A lone arginine sits among the aspartates and glutamates of this site on an Acinetobacter pentapeptide repeat protein. The binder is a nanobody, with residues numbered sequentially along each chain rather than by an antibody scheme. All structures are modeled, so every effect on binding is a prediction, not a measurement.

Target: MNIKEKSLTKYRIDLRNDVVNILGPNLELNECEIISNCETEAIAIAGIKMNGGVFEQNRSLVNFNFEKAHFNNVLFKGNYIGCDFGDWDLEERSSISNCDFSLALLDGCRFLRCDPNYIQFPKWPCFTIISPCEARQYVLSRNWPEKIGVILSIYTDTDPECVAVTGDASRIAKKNRITLLELRELLLKIPNILIVD

Starting nanobody: QVQLQESGGGLVQAGGSLRLSCAASERSLSTYSMGWFRQAPGREREFLAQIAWFMGNTYYAESVKDRTTISRDNAKNTVYLEMNNLNADDTGIYFCAASKRRRALKVEKYVYWGQGTQVTVSS

Modelled complex:
Amino acid sequence: MNIKEKSLTKYRIDLRNDVVNILGPNLELNECEIISNCETEAIAIAGIKMNGGVFEQNRSLVNFNFEKAHFNNVLFKGNYIGCDFGDWDLEERSSISNCDFSLALLDGCRFLRCDPNYIQFPKWPCFTIISPCEARQYVLSRNWPEKIGVILSIYTDTDPECVAVTGDASRIAKKNRITLLELRELLLKIPNILIVD
Amino acid sequence: QVQLQESGGGLVQAGGSLRLSCAASERSLSTYSMGWFRQAPGREREFLAQIAWFMGNTYYAESVKDRTTISRDNAKNTVYLEMNNLNADDTGIYFCAASKRRRALKVEKYVYWGQGTQVTVSS
């Protein structure tokens, strides 16, 4: 599906995985629903502005860059693995504000060049480290069970443009043979940790 | 700042294989997606392979995917390119590069570049 150069209001957009779907340039969506069944190779964002509505992934989205997009007051649903929300470069013109991830699962995802106070982050068992580069010295100075310290050292090894990193504690606990409760207690000691219940 | 250094180039016989290494100094590669490119004489730099930093997903140019492998060793801060069944068209300068982006298949998405290593395939 190629959608460009228009403004839509209260429209449902279904994206299929059997074609490359191109969103933009100059696409404005007001209170629309994007329902995606796509893997990363089937979606290209070429310039969108989305105000209100829902962005929903029915299939896990892996290593996707949410750049060239302005999201304001959008509800995100689905599973996002290794995705970036925002842009590293000022010239790429991306923004995210007043967006809600409380119904989403995010694993190893980064938030770039935005105000985390205007993001509703995913609920436990997801966890979020705000300003992760500031937590790095604590992570490196502490002993961690198994490979948890390696994972957290990677999450906190970021440039300051990364304002938040969200991980999946369930995956980390399973891979390190530690209970979810034990992991939560360790995570709560991290500076700038945010756990939403 | 990431400083990248390729090694493992040189003269290779047609039908042979290459294994290139790319090591970083000053900074860990573990939060960068790493790519390999090559430049044949008189041609533009072409994408070969990328390995993403999270979960190690790999992406390959269609022209080489059946005979190419990218891998990384975060403990050694090193990325590798292996390519089999070399022919004369594989002659060129091979570059490693780093991107902050997750999936990046184009030259302009890469911000740090090595100096390159020459690979020459003889008949």

The starting design is the first lead, and each mutant is compared with the current lead.

## Mutant 1: W53Y

Binder W53, in CDR2, rests against target R110 and I154. With tyrosine there, the nanobody is less likely to bind, by the model. Y53 keeps both contacts and adds a hydrogen bond to R110, but binder R101 loses its salt bridge to target D87 amid other shifts. The larger indole may seat the loops better.

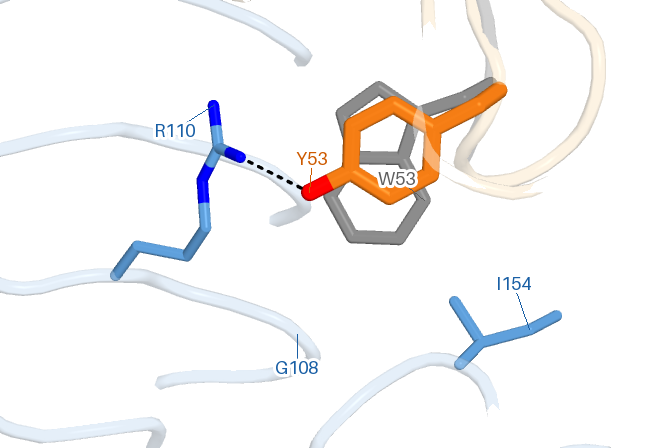
W53Y near target R110 and I154, with the old side chain gray, the new one orange and target residues blue. These views use one predicted model apiece and draw its polar contacts as dashes; the text follows the consensus of the predictions, so the two can differ.

## Mutant 2: Y59F and R103K

Binder Y59 (CDR2) grazes target E41 and N63, while R103 (CDR3) lies against T40 and E41 and hydrogen-bonds to N65 through its backbone. The model finds the double mutant far less likely to bind and cannot place it reliably. Losing the hydroxyl, the guanidinium or both could be responsible.

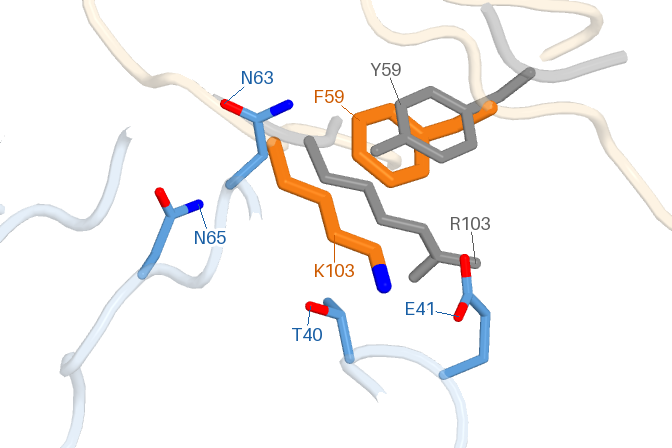
Y59F and R103K near target T40, E41, N63 and N65.

## Mutant 3: M55I

In CDR2, M55 touches target I81 and R171. Isoleucine leaves the predicted likelihood of binding about the same, and the lead stands. I55 keeps I81 and trades R171 for V62, apparently one nonpolar contact for another.

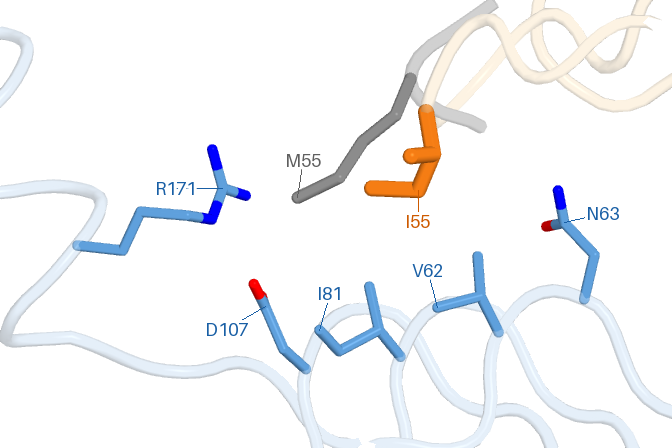
M55I near target V62, I81 and R171.

## Mutant 4: N57R

Binder N57, also in CDR2, hydrogen-bonds to target N63. Arginine makes binding less likely, by the model, and no dependable pose emerges. The long side chain may not fit where a short one meets N63.

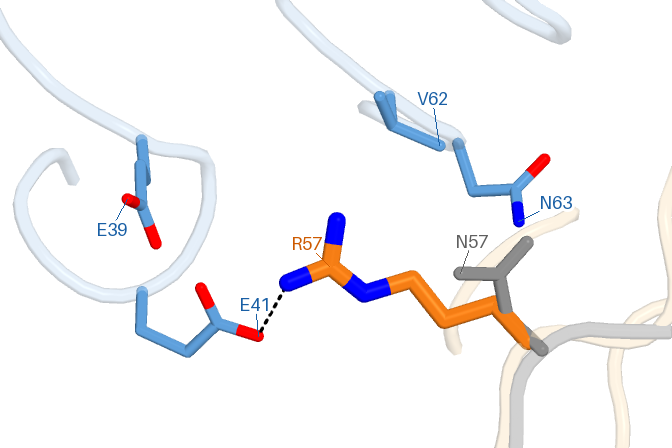
N57R near target E41, V62 and N63.

## Mutant 5: F54R

The CDR2 ring of F54 lies on target I81, G82, D107, G108 and Y155. The arginine mutant is predicted to be less likely to bind. Its placement is uncertain, but a long cation may suit this largely uncharged patch poorly, despite D107.

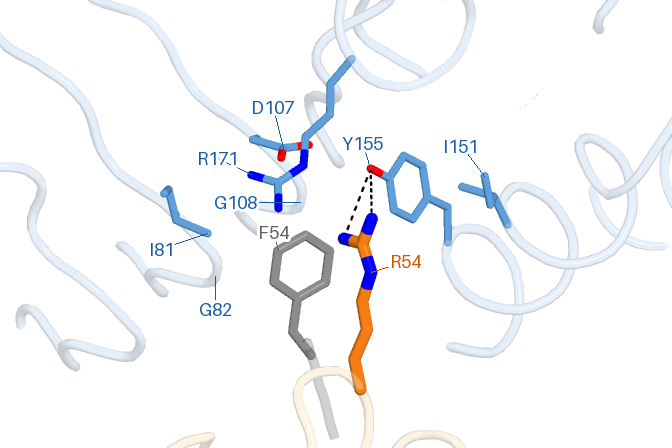
F54R near target G82, D107, G108 and Y155.

## Mutant 6: F54D and M55N

These changes replace the ring on the G108–Y155 patch and the methionine beside target I81. By the model, the pair is more likely to bind, and it becomes the current lead. Both new residues only brush target N63, and a few CDR3 contacts disappear. The contacts do not explain the gain, and this mutant cannot assign it to either change.

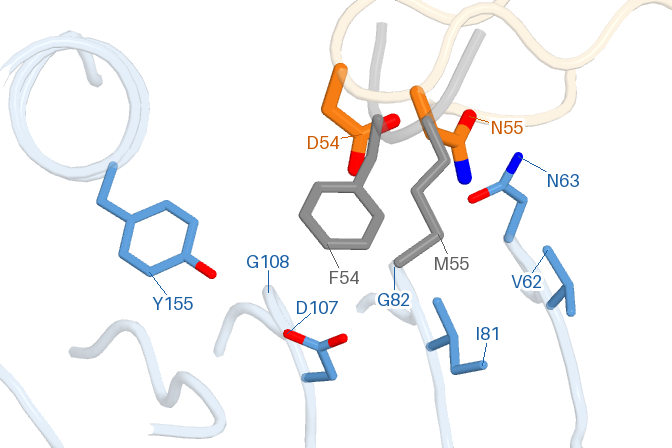
F54D and M55N near target N63, I81, G108 and Y155.

## Mutant 7: K100R

Binder K100, in CDR3, lies on target W88, forms a salt bridge with D159 and hydrogen-bonds to R110 through its backbone. With arginine, modeled binding becomes far less likely. R100 retains all three contacts, while binder K109 loses a salt bridge to target E92. So small a difference leaves the size of the drop unexplained.

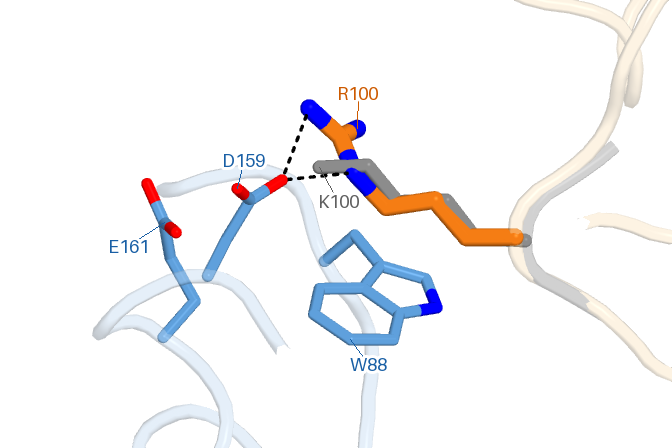
K100R near target W88, D159 and E161.

## Mutant 8: T31D

In CDR1, T31 contacts target I154 and D157 and hydrogen-bonds to the D157 backbone. The aspartate mutant is far less likely to bind, by the model. It has no reliable pose, plausibly because target D157 and D159 repel the added carboxylate.

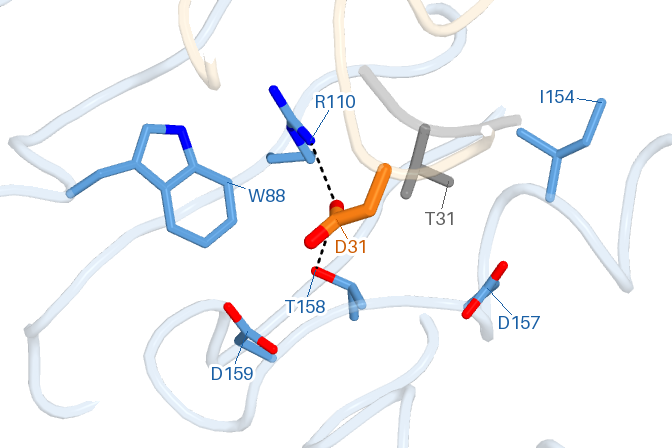
T31D near target I154, D157 and D159.

## Mutant 9: N57D

In the current lead, binder N57 only skims target V62 and N63. Aspartate raises the predicted likelihood of binding and is carried forward. D57 hydrogen-bonds to N63, probably because a carboxylate of nearly the same size is a better acceptor for that amide.

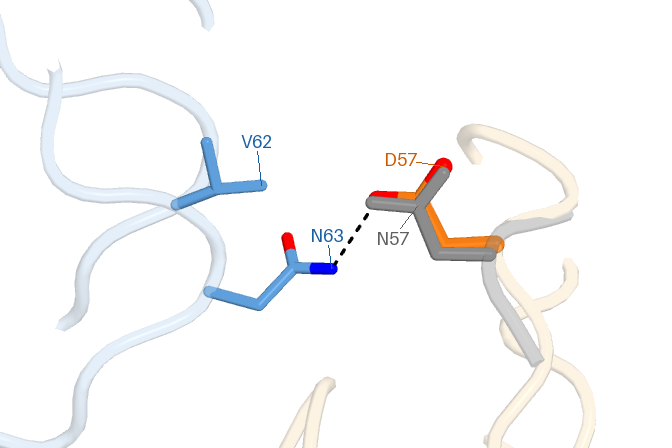
N57D near target V62 and N63.

## Mutant 10: T31D

This change returns in the lead bearing D57, where binder T31 rests on target D157. The model again rates the mutant far less likely to bind. The pose is once more unresolved, consistent with repulsion from the target's acidic loop.

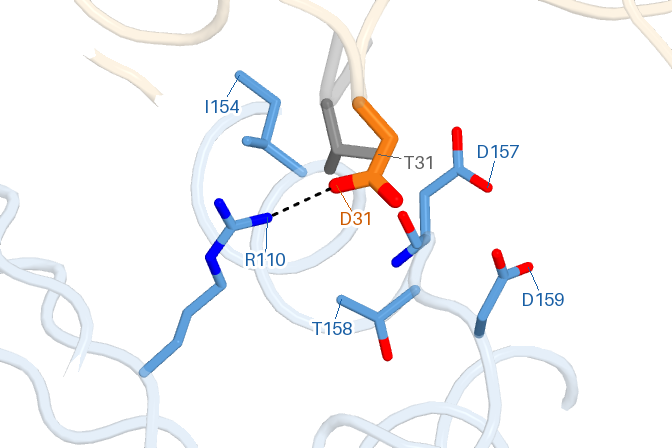
T31D near target R110, D157 and D159.

## Mutant 11: D54F

Binder D54 now makes only faint contact with target I154. Restoring phenylalanine gives a design more likely to bind, by the model, and a new lead. F54 covers target G82, G108 and Y155, although binder R102 loses its salt bridge to D84. Glycines probably leave a flat surface that suits a ring. The result hints that M55N drove the gain in mutant 6, though that change is never tested alone.

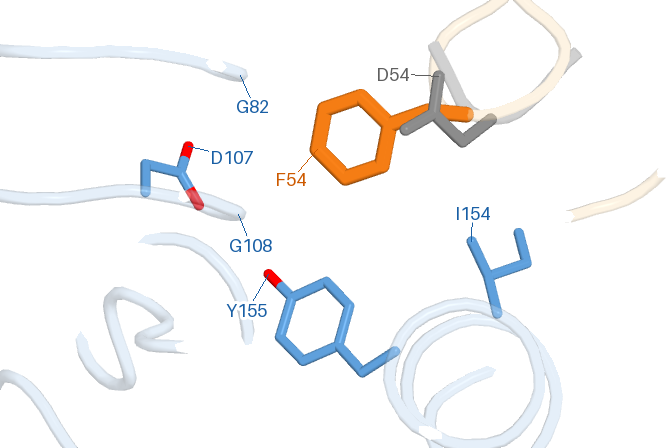
D54F near target G82, G108 and Y155.

## Mutant 12: K100R

Binder K100 still engages target W88, R110 and D159 when arginine is tried again. This time the mutant is about as likely to bind as the lead, by the model, and lysine stays. R100 keeps those contacts and adds a salt bridge to target E161. Arginine's cost seems to depend on the rest of the binder, and neither background shows a benefit.

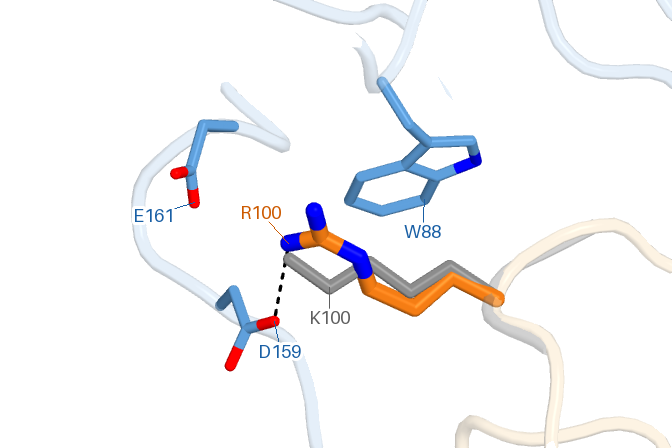
K100R near target W88, D159 and E161.

## Mutant 13: T31N and A52T

Binder T31 touches target D157 and bonds to its backbone, whereas A52, in CDR2, has no consistent partner. The predicted likelihood of binding is essentially unchanged, and neither change is kept. N31 adds a hydrogen bond to the target I154 backbone, and T52 just reaches N63. A neutral amide appears tolerable at 31, although the two effects could offset each other.

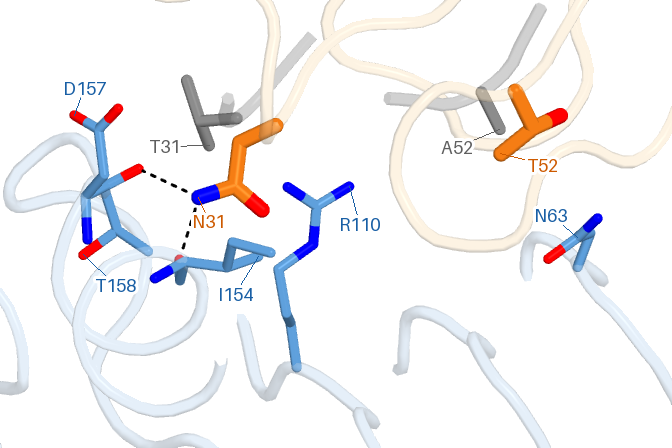
T31N and A52T near target N63, I154 and D157.

## Mutant 14: A52I

Binder A52, still without a steady target contact, becomes isoleucine. The model judges this mutant more likely to bind, and it takes over as lead. I52 presses against target N63. In CDR3, K100 regains a backbone hydrogen bond to W88, and R102 recovers one to N65 along with its D84 salt bridge. The added bulk may fill a gap and steady the neighboring loop.

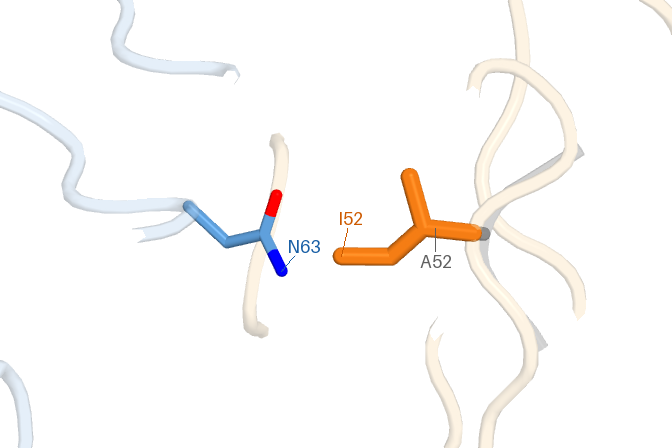
A52I near target N63.

## Mutant 15: Y59R

Binder Y59 now hydrogen-bonds to target N63. Binding is less likely with arginine, by the model. R59 forms a salt bridge with target E41 instead, while binder R103 loses its contacts with N63 and R102 its bridge to D84. The new ion pair seems a poor exchange for that network.

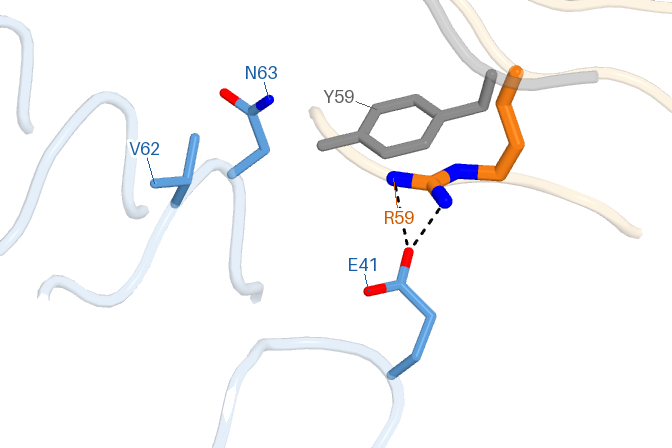
Y59R near target E41, V62 and N63.

## The final design

Mutant 14 is the best overall. It differs from the start by A52I, M55N and N57D, all in CDR2. By the model it is far more likely to bind than the start, and its interface is confidently predicted.

Final nanobody: QVQLQESGGGLVQAGGSLRLSCAASERSLSTYSMGWFRQAPGREREFLAQIIWFNGDTYYAESVKDRTTISRDNAKNTVYLEMNNLNADDTGIYFCAASKRRRALKVEKYVYWGQGTQVTVSS

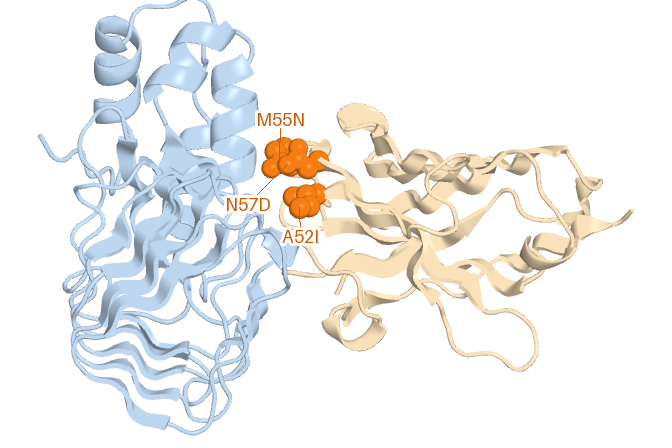
The final complex, with the target pale blue, the binder pale orange and side chains that differ from the start as orange spheres.

## What the target wants

The predictions favor a close-fitting CDR2 around target N63: a branched nonpolar residue at binder position 52, and hydrogen bonds from N55, D57 and Y59. Position 54 prefers phenylalanine against target G108 and Y155, and 53 prefers tryptophan to tyrosine.

The acidic surface is met by binder cations. R27 pairs with target D157 and D159, K100 with D159, R101 with E67 and D89, R102 with D84, R103 with E41, and K109 with E67. Most of these are never varied, so their importance is inferred from contacts. Binder position 31 suits a small, neutral, polar residue that can bond to the target D157 backbone.

The predictions disfavor aspartate at 31, the combination of Y59F and R103K, and arginine at 54, 57 or 59, while arginine at 100 is neutral at best. Even on this acidic target, an extra cation or salt bridge appears less useful than preserving the fit around N63.